Side-chain swaps in a minibinder against a methyltransferase

The target is methylated-DNA--[protein]-cysteine S-methyltransferase from Nosocomiicoccus ampullae.

Target sequence: MEVIKEFPIGRLKIETKNNKIIKIVEVKEPITNTNDELLNRVIRELNEYFIGKRKDFSFSVELTGTEFEKTVLRHLMDVAYGNLTSYSELAENVKSKTYSRAVARVVANNQLLIIVPCHRVVRKDGNIGGFRLGEENKRYLLNLEKKFA

Starting binder: GIMMDIYKKAGNPEEGRRMVSEVVEETLDLAIELRPYMTRKEYREIHDLLFDIRFISEKSGSEEAYEEMEKLLEKTLKILEKAMKRREERERQ

Modelled complex:
């Protein structure tokens, strides 16, 4: 099942399979509607997130990729609302700091925007780093979370 | 206005926050409906304004806080009014 809706950071496609969220990514396709109960819950919770009403999500996700990639994403999901981590800190939590480049690739390829919080990973030198939807959108998400942290 | 009416009607701060939250959510629903008639910048601005209203409501129940929320809501409604006019113009065509 899938639906396409607009949010402050862009137009997002939300996909489900087997009662789990498998993808939240930017698309250019037209907005759609759905009667699916899970997709409507995701839309509601994302809308609540963007107006500061919600910090955590109630729905299940399915992570994909190699075991290394899934491990990176699991640790990333532990980074709480309003908190930040660095690529090297995330790499150390996963295996060691020497994996920072590999970890950065996994973070950059995140297919579950917002609910797997790749926007919370920044560089230690004060540079916010990359984000799939661009630096402006990353700053938007970080500023939003900082206010209610 | 709406926010000042809430300030006067609410029996306690928690009731006031709940009433403000209801207004924010209803306003967001209208913005979602009107999305085709506004720019991305306008849509983001509405979210920023509604977010700030919620933030103020969570931090203070003072008359000054409600006056600030009233001003933010007025800005939000002006953007929505423009979108509604664009919808009316497009429907006539």
């Amino acid at each position: 099942m899938e639906v396409i809706k607009e949010f402050p950071i862009g137009r997002l496609k939300i996909e489900t399979k087997n009662n789990k969220i498998i993808k939240i990514v930017e698309v250019k396709e037209p907005i759609t509607n759905t009667n699916d109960e899970l997709l409507n819950r995701v839309i509601r919770e994302l809308n609540e997130y963007f107006i500061g009403k919600r910090k955590d999500f109630s729905f299940s996700v399915e992570l994909t990729g190699t075991e290394f990639e899934k491990t990176v994403l699991r640790h990333l999901m532990d980074v709480a609302y309003g908190n930040l981590t660095s690529y090297s800190e995330l790499a150390e939590n996963v295996k060691s700091k020497t994996y920072s480049r590999a970890v950065a690739r996994v973070v950059a390829n995140n297919q579950l925007l917002i609910i797997v919080p790749c926007h919370r990973v920044v560089r230690k030198d004060g540079n916010i780093g990359g984000f799939r939807l661009g630096e402006e959108n990353k700053r938007y998400l970080l500023n939003l979370e900082k206010k209610f942290a | 206005g709406i926010m000042m009416d809430i300030y006067k009607k609410a029996g306690n701060p928690e009731e006031g926050r709940r009433m403000v939250s209801e207004v924010v959510e209803e306003t967001l629903d209208l913005a979602i409906e009107l999305r085709p008639y506004m720019t991305r910048k306008e849509y983001r601005e509405i979210h920023d304004l509604l977010f700030d209203i919620r933030f103020i409501s969570e931090k203070s129940g003072s008359e000054e806080a409600y006056e600030e929320m009233e001003k933010l809501l007025e800005k939000t409604l002006k953007i929505l009014e423009k979108a509604m006019k664009r919808r009316e113009e497009r429907e006539r065509q």

All structures and binding changes here are computed predictions, not laboratory observations.

Problem: In the computational model, does R40T+Y43K+E58W tighten or loosen the complex?

Solution: It loosens it greatly. All three swaps sit on the binder's third helix. R40 gives up hydrogen bonds to the target's I9 backbone and N137, and Y43 leaves the target's E6 and F7. The binder settles differently, with position 58 moving from the target's F148 to E6, F7 and P8. The starting design remains the parent, the best so far.

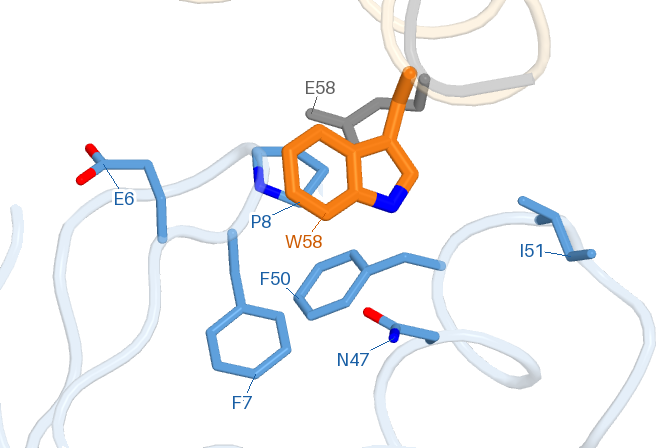
E58W near the target's E6, F7 and P8, with the old binder laid onto the new pose, the old side chain gray, the new one orange and target residues blue. The close-ups each come from a single predicted structure, whose polar contacts are dashed; the discussion ignores those that don't recur across predictions.

Problem: Is Y43T+R44Q predicted to be harmful or helpful?

Solution: Very harmful, apparently. In the parent, Y43's ring lies against the target's E6 and F7. Neighboring R44 touches the target's P8 and Y140, forms a salt bridge with E136, and hydrogen-bonds to N137 and the P8 backbone. Threonine has no ring, and glutamine is shorter than arginine and uncharged. The model cannot place this variant reliably.

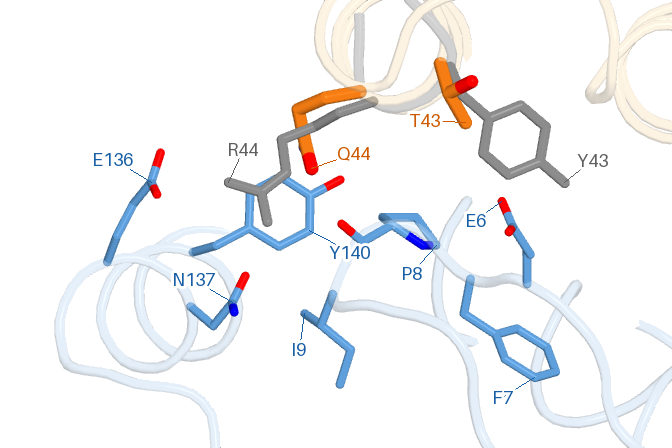
Y43T+R44Q laid onto the parent's pose, near the target's E6, F7, P8 and E136.

Problem: Is predicted binding worse or better with Y43F+H47Y?

Solution: Much better. On the third helix, H47 touched only the target's P8. Tyrosine also reaches F50 and I51 and hydrogen-bonds to the target's N47, so its larger ring and hydroxyl seem to suit this greasy patch with a polar edge. F43 still meets the target's E6. The pair joins the parent.

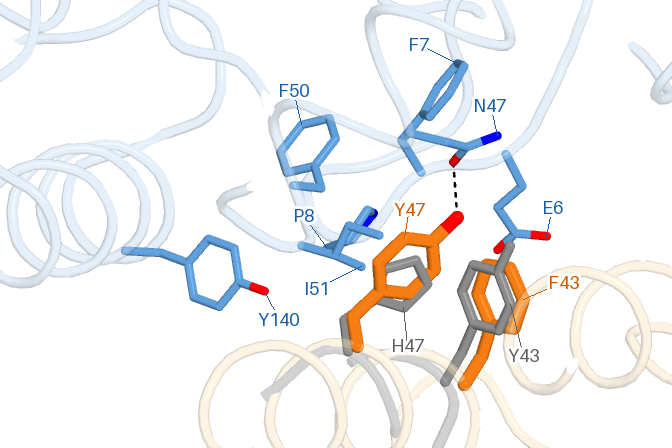
Y43F+H47Y with the target's E6, P8, N47, F50 and I51.

Problem: Is modelled binding increased, decreased or unchanged by R44Y+R54E?

Solution: Sharply decreased. Y44 finds the target's F7 and P8 but loses arginine's links to E136, N137 and Y140. Further along the helix, E54 stays beside the target's K53 but drops R54's hydrogen bond to the I51 backbone. The binder's D48 also loses its bond to Y140. A new bond from binder S21 to target K53 apparently cannot compensate.

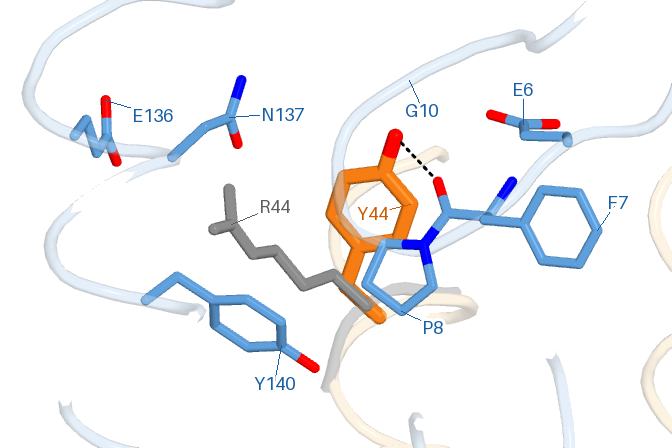
R44Y among the target's F7, P8, E136, N137 and Y140.

Problem: Suppose only variants with improved predicted binding are worth making. Does L28A+R54N qualify?

Solution: It doesn't; predicted binding falls steeply. L28, on the second helix, rests against the target's N47 and I51, which alanine is too short to reach. N54 keeps the hydrogen bond to the I51 backbone but covers less of that residue. Binder S21 gains a bond to the target's K53, while E25 slips off K53, and F55 and E58 leave the target's F148.

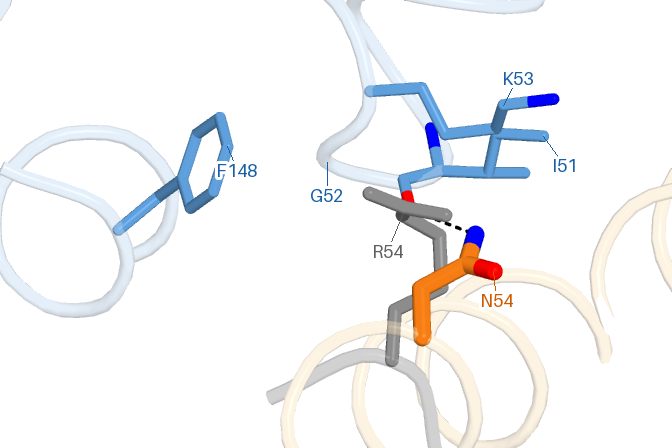
R54N beside the target's I51, G52 and K53.

Problem: Where does F43H+R44Q+F51W stand against the parent in predicted binding?

Solution: Far behind, with no trustworthy placement on the target. The binder's F51 normally nestles among the target's I51, G52, L144, K147 and F148, where tryptophan may be too bulky. The variant also makes the ring at 43 more polar and removes R44's salt bridge, so the blame cannot be divided.

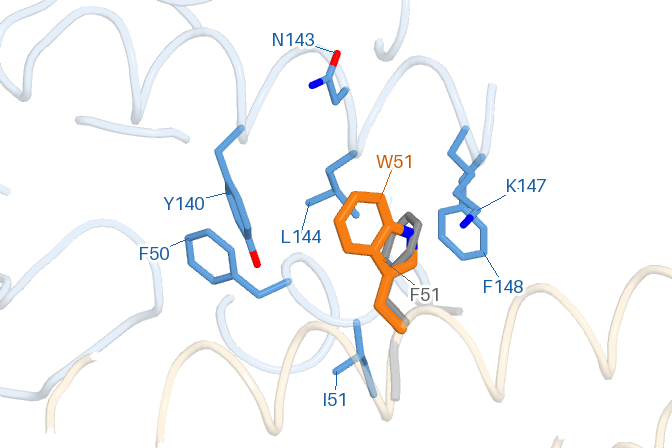
F51W with the target's I51, L144, K147 and F148.

Problem: Does Y47F+F51L tighten or loosen the modelled complex?

Solution: It loosens it considerably. F47 retains the target's P8, F50 and I51, but without a hydroxyl it cannot hydrogen-bond to N47. The binder's L51 keeps most of phenylalanine's neighbors but misses the target's G52. Both swaps are conservative, which suggests that at least one of these positions needs a close match.

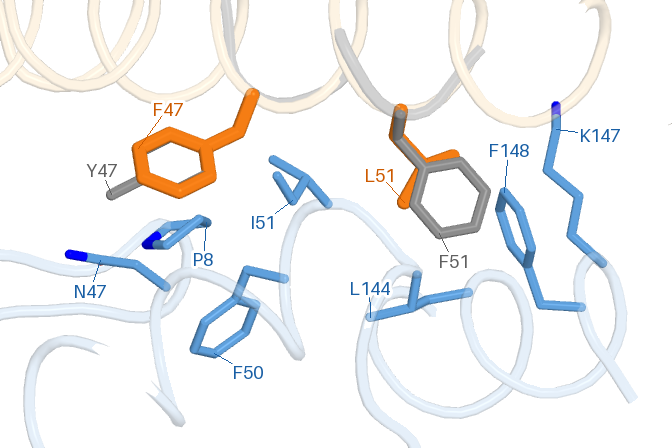
Y47F+F51L against the target's P8, N47, F50, I51 and L144.

Problem: Does the model find I32T+E58Y harmful or helpful?

Solution: Strongly harmful, apparently. I32, on the second helix, only grazes the target's N47, and threonine makes no lasting contact. Y58 meets the target's F148 just as glutamate did. These small differences do not explain so large a drop.

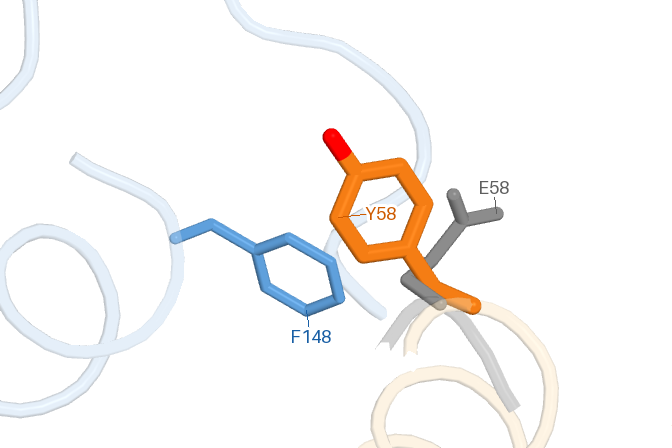
E58Y beside the target's F148.

Problem: Is binding expected to be worse or better with K8R+R40S+R54N?

Solution: Better. Position 8, on the first helix, stays clear of the target. R40 only brushes the target's E6 in this parent, as does serine. N54 preserves the bond to the target's I51 backbone and the contact with K53, though binder E25 loses touch with K53. Removing positive charge near that lysine might help, but the contacts show no clear cause.

All three swaps carry forward. Since R54N is tolerated here, L28A becomes the likelier culprit in the fifth round.

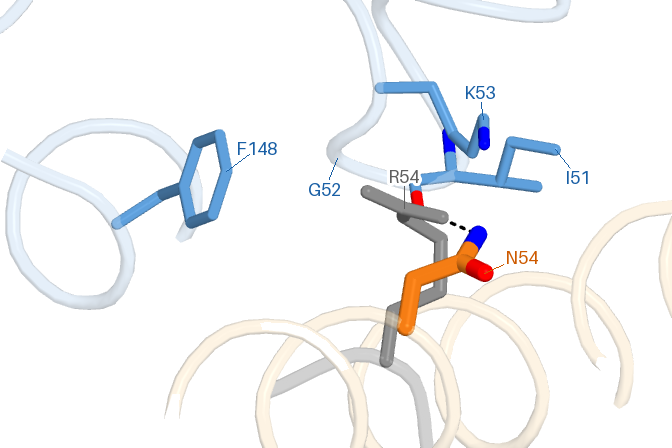
R54N with the target's I51, K53 and F148.

Problem: Classify the predicted effect of R35K+S40P on binding: increased, decreased or unchanged?

Solution: Decreased. R35, on the second helix, forms a salt bridge with the target's E6. Lysine keeps the charge and the contact but not the bridge, perhaps because it is shorter. P40 loses serine's faint touch on E6, and proline may also disturb the helix backbone.

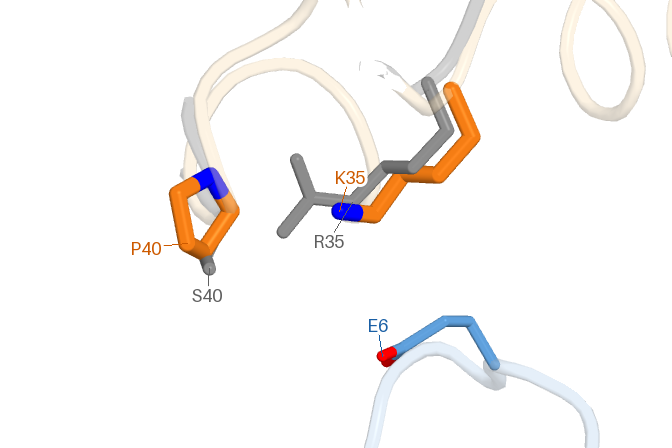
R35K+S40P near the target's E6.

Problem: If a predicted gain is the price of admission, does D5E+F43Y+E45K get in?

Solution: It doesn't; predicted binding is about flat, and the parent stays. Binder positions 5 and 45 make no persistent target contact before or after. Y43 lies against the target's E6 and F7 just as phenylalanine does. Either ring seems to serve, which hints that H47Y drove the third round's gain.

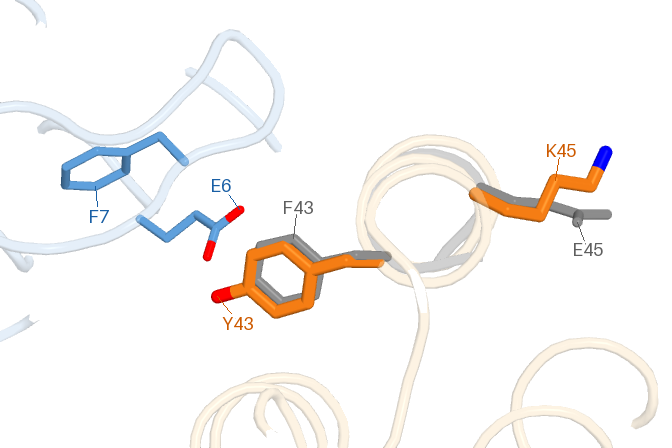
F43Y+E45K with the target's E6 and F7.

Problem: Where does the model put D48T+F55V relative to the parent?

Solution: Ahead. On the third helix, T48 trades aspartate's hydrogen bond to the target's Y140 for glancing contact with Y140 and K147. V55 still reaches the target's F148 despite being smaller. Elsewhere, binder Y47 sits more snugly against the target's N47, and binder E25 no longer lies close to the like-charged target E48. Those indirect changes may explain the gain, and both swaps enter the parent.

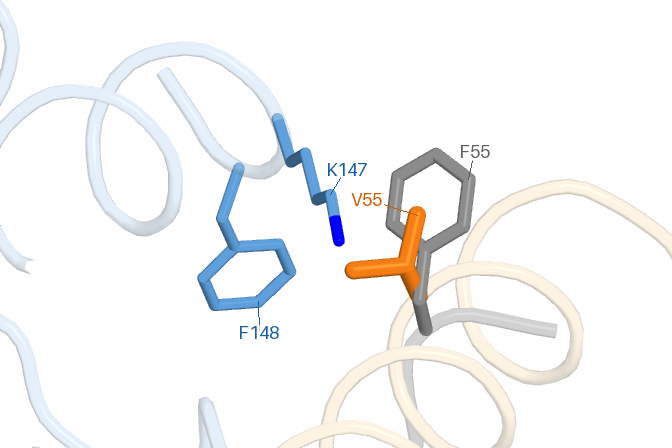
F55V next to the target's K147 and F148.

Problem: On this updated parent, does Y47F+F51L tighten or loosen the predicted complex?

Solution: It loosens it, plainly but less severely than before. Again F47 loses the hydrogen bond to the target's N47, and L51 misses the target's G52. Binder L28 also leaves N47, while N54 picks up the target's F148. The repeat strengthens the case for the original pair of rings without separating their contributions.

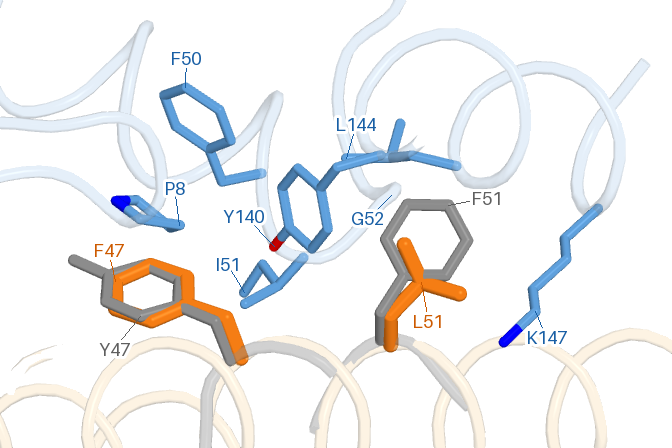
Y47F+F51L among the target's P8, F50, I51, G52 and L144.

Problem: Is R35Y+E58Q harmful or helpful to modelled binding?

Solution: Seriously harmful, apparently. Y35 abandons the salt bridge with the target's E6, instead touching I51 and hydrogen-bonding to N47. Q58 drifts off the target's F148. As with lysine at 35, a lost bridge accompanies weaker predicted binding, though neither swap was tried alone.

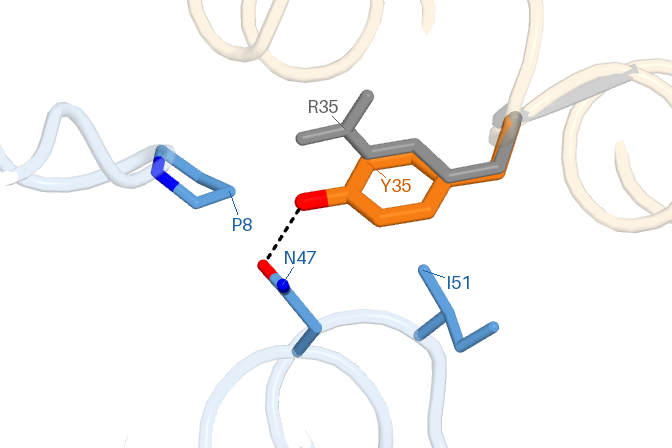
R35Y near the target's P8, N47 and I51, with the old binder laid onto the new pose.

Problem: Does predicted binding get worse or better with I32F+F43A?

Solution: Much worse. F32 makes fuller contact with the target's N47, but A43 cannot reach E6 or F7. Binder L28 and Y47 lose close contact with N47, and R35 with E6, although binder K59 gains a hydrogen bond to the target's K147 backbone. The new ring may crowd its neighbors while the missing one leaves a gap.

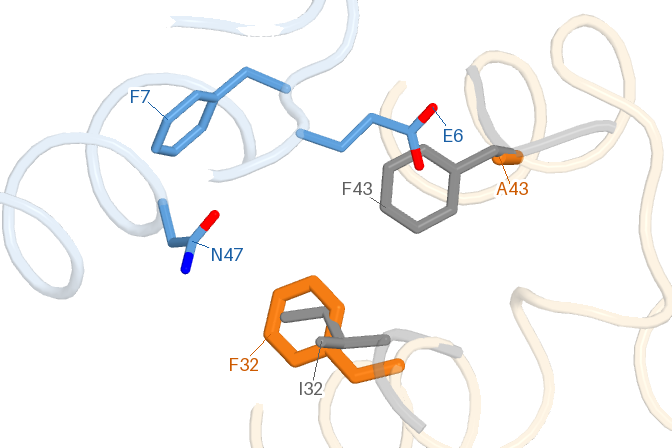
I32F+F43A with the target's E6, F7 and N47.

The best design overall comes from the twelfth round and carries K8R+R40S+Y43F+H47Y+D48T+R54N+F55V. It is predicted to bind far better than the start, with a confidently modelled interface.

Final binder: GIMMDIYRKAGNPEEGRRMVSEVVEETLDLAIELRPYMTSKEFREIYTLLFDINVISEKSGSEEAYEEMEKLLEKTLKILEKAMKRREERERQ

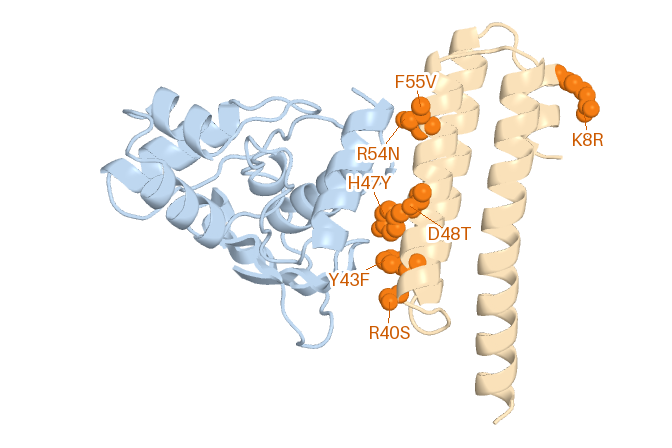
The whole final complex, with the target pale blue, the binder pale orange and side chains that differ from the start as orange spheres.

The predictions favor an interface carried by the binder's third helix, with the caveat that every swap came in a group. That helix wants phenylalanine or tyrosine at 43 against the target's E6 and F7, and arginine at 44 to reach E136 and N137. Tyrosine at 47 covers the target's P8, F50 and I51 while bonding to N47, and phenylalanine at 51 fits among I51, G52, L144, K147 and F148.

Around this core, the model favors the second helix's L28 against the target's I51 and R35 paired with E6. Binder E58 is best left beside the target's F148, and D52 keeps an untested salt bridge with K147. Smaller or uncharged side chains are accepted at binder positions 40, 48, 54 and 55. The changes to avoid, on these predictions, are losing the ring at 43, replacing R35 or R44, cutting L28 back, and altering Y47 and F51 together, even conservatively.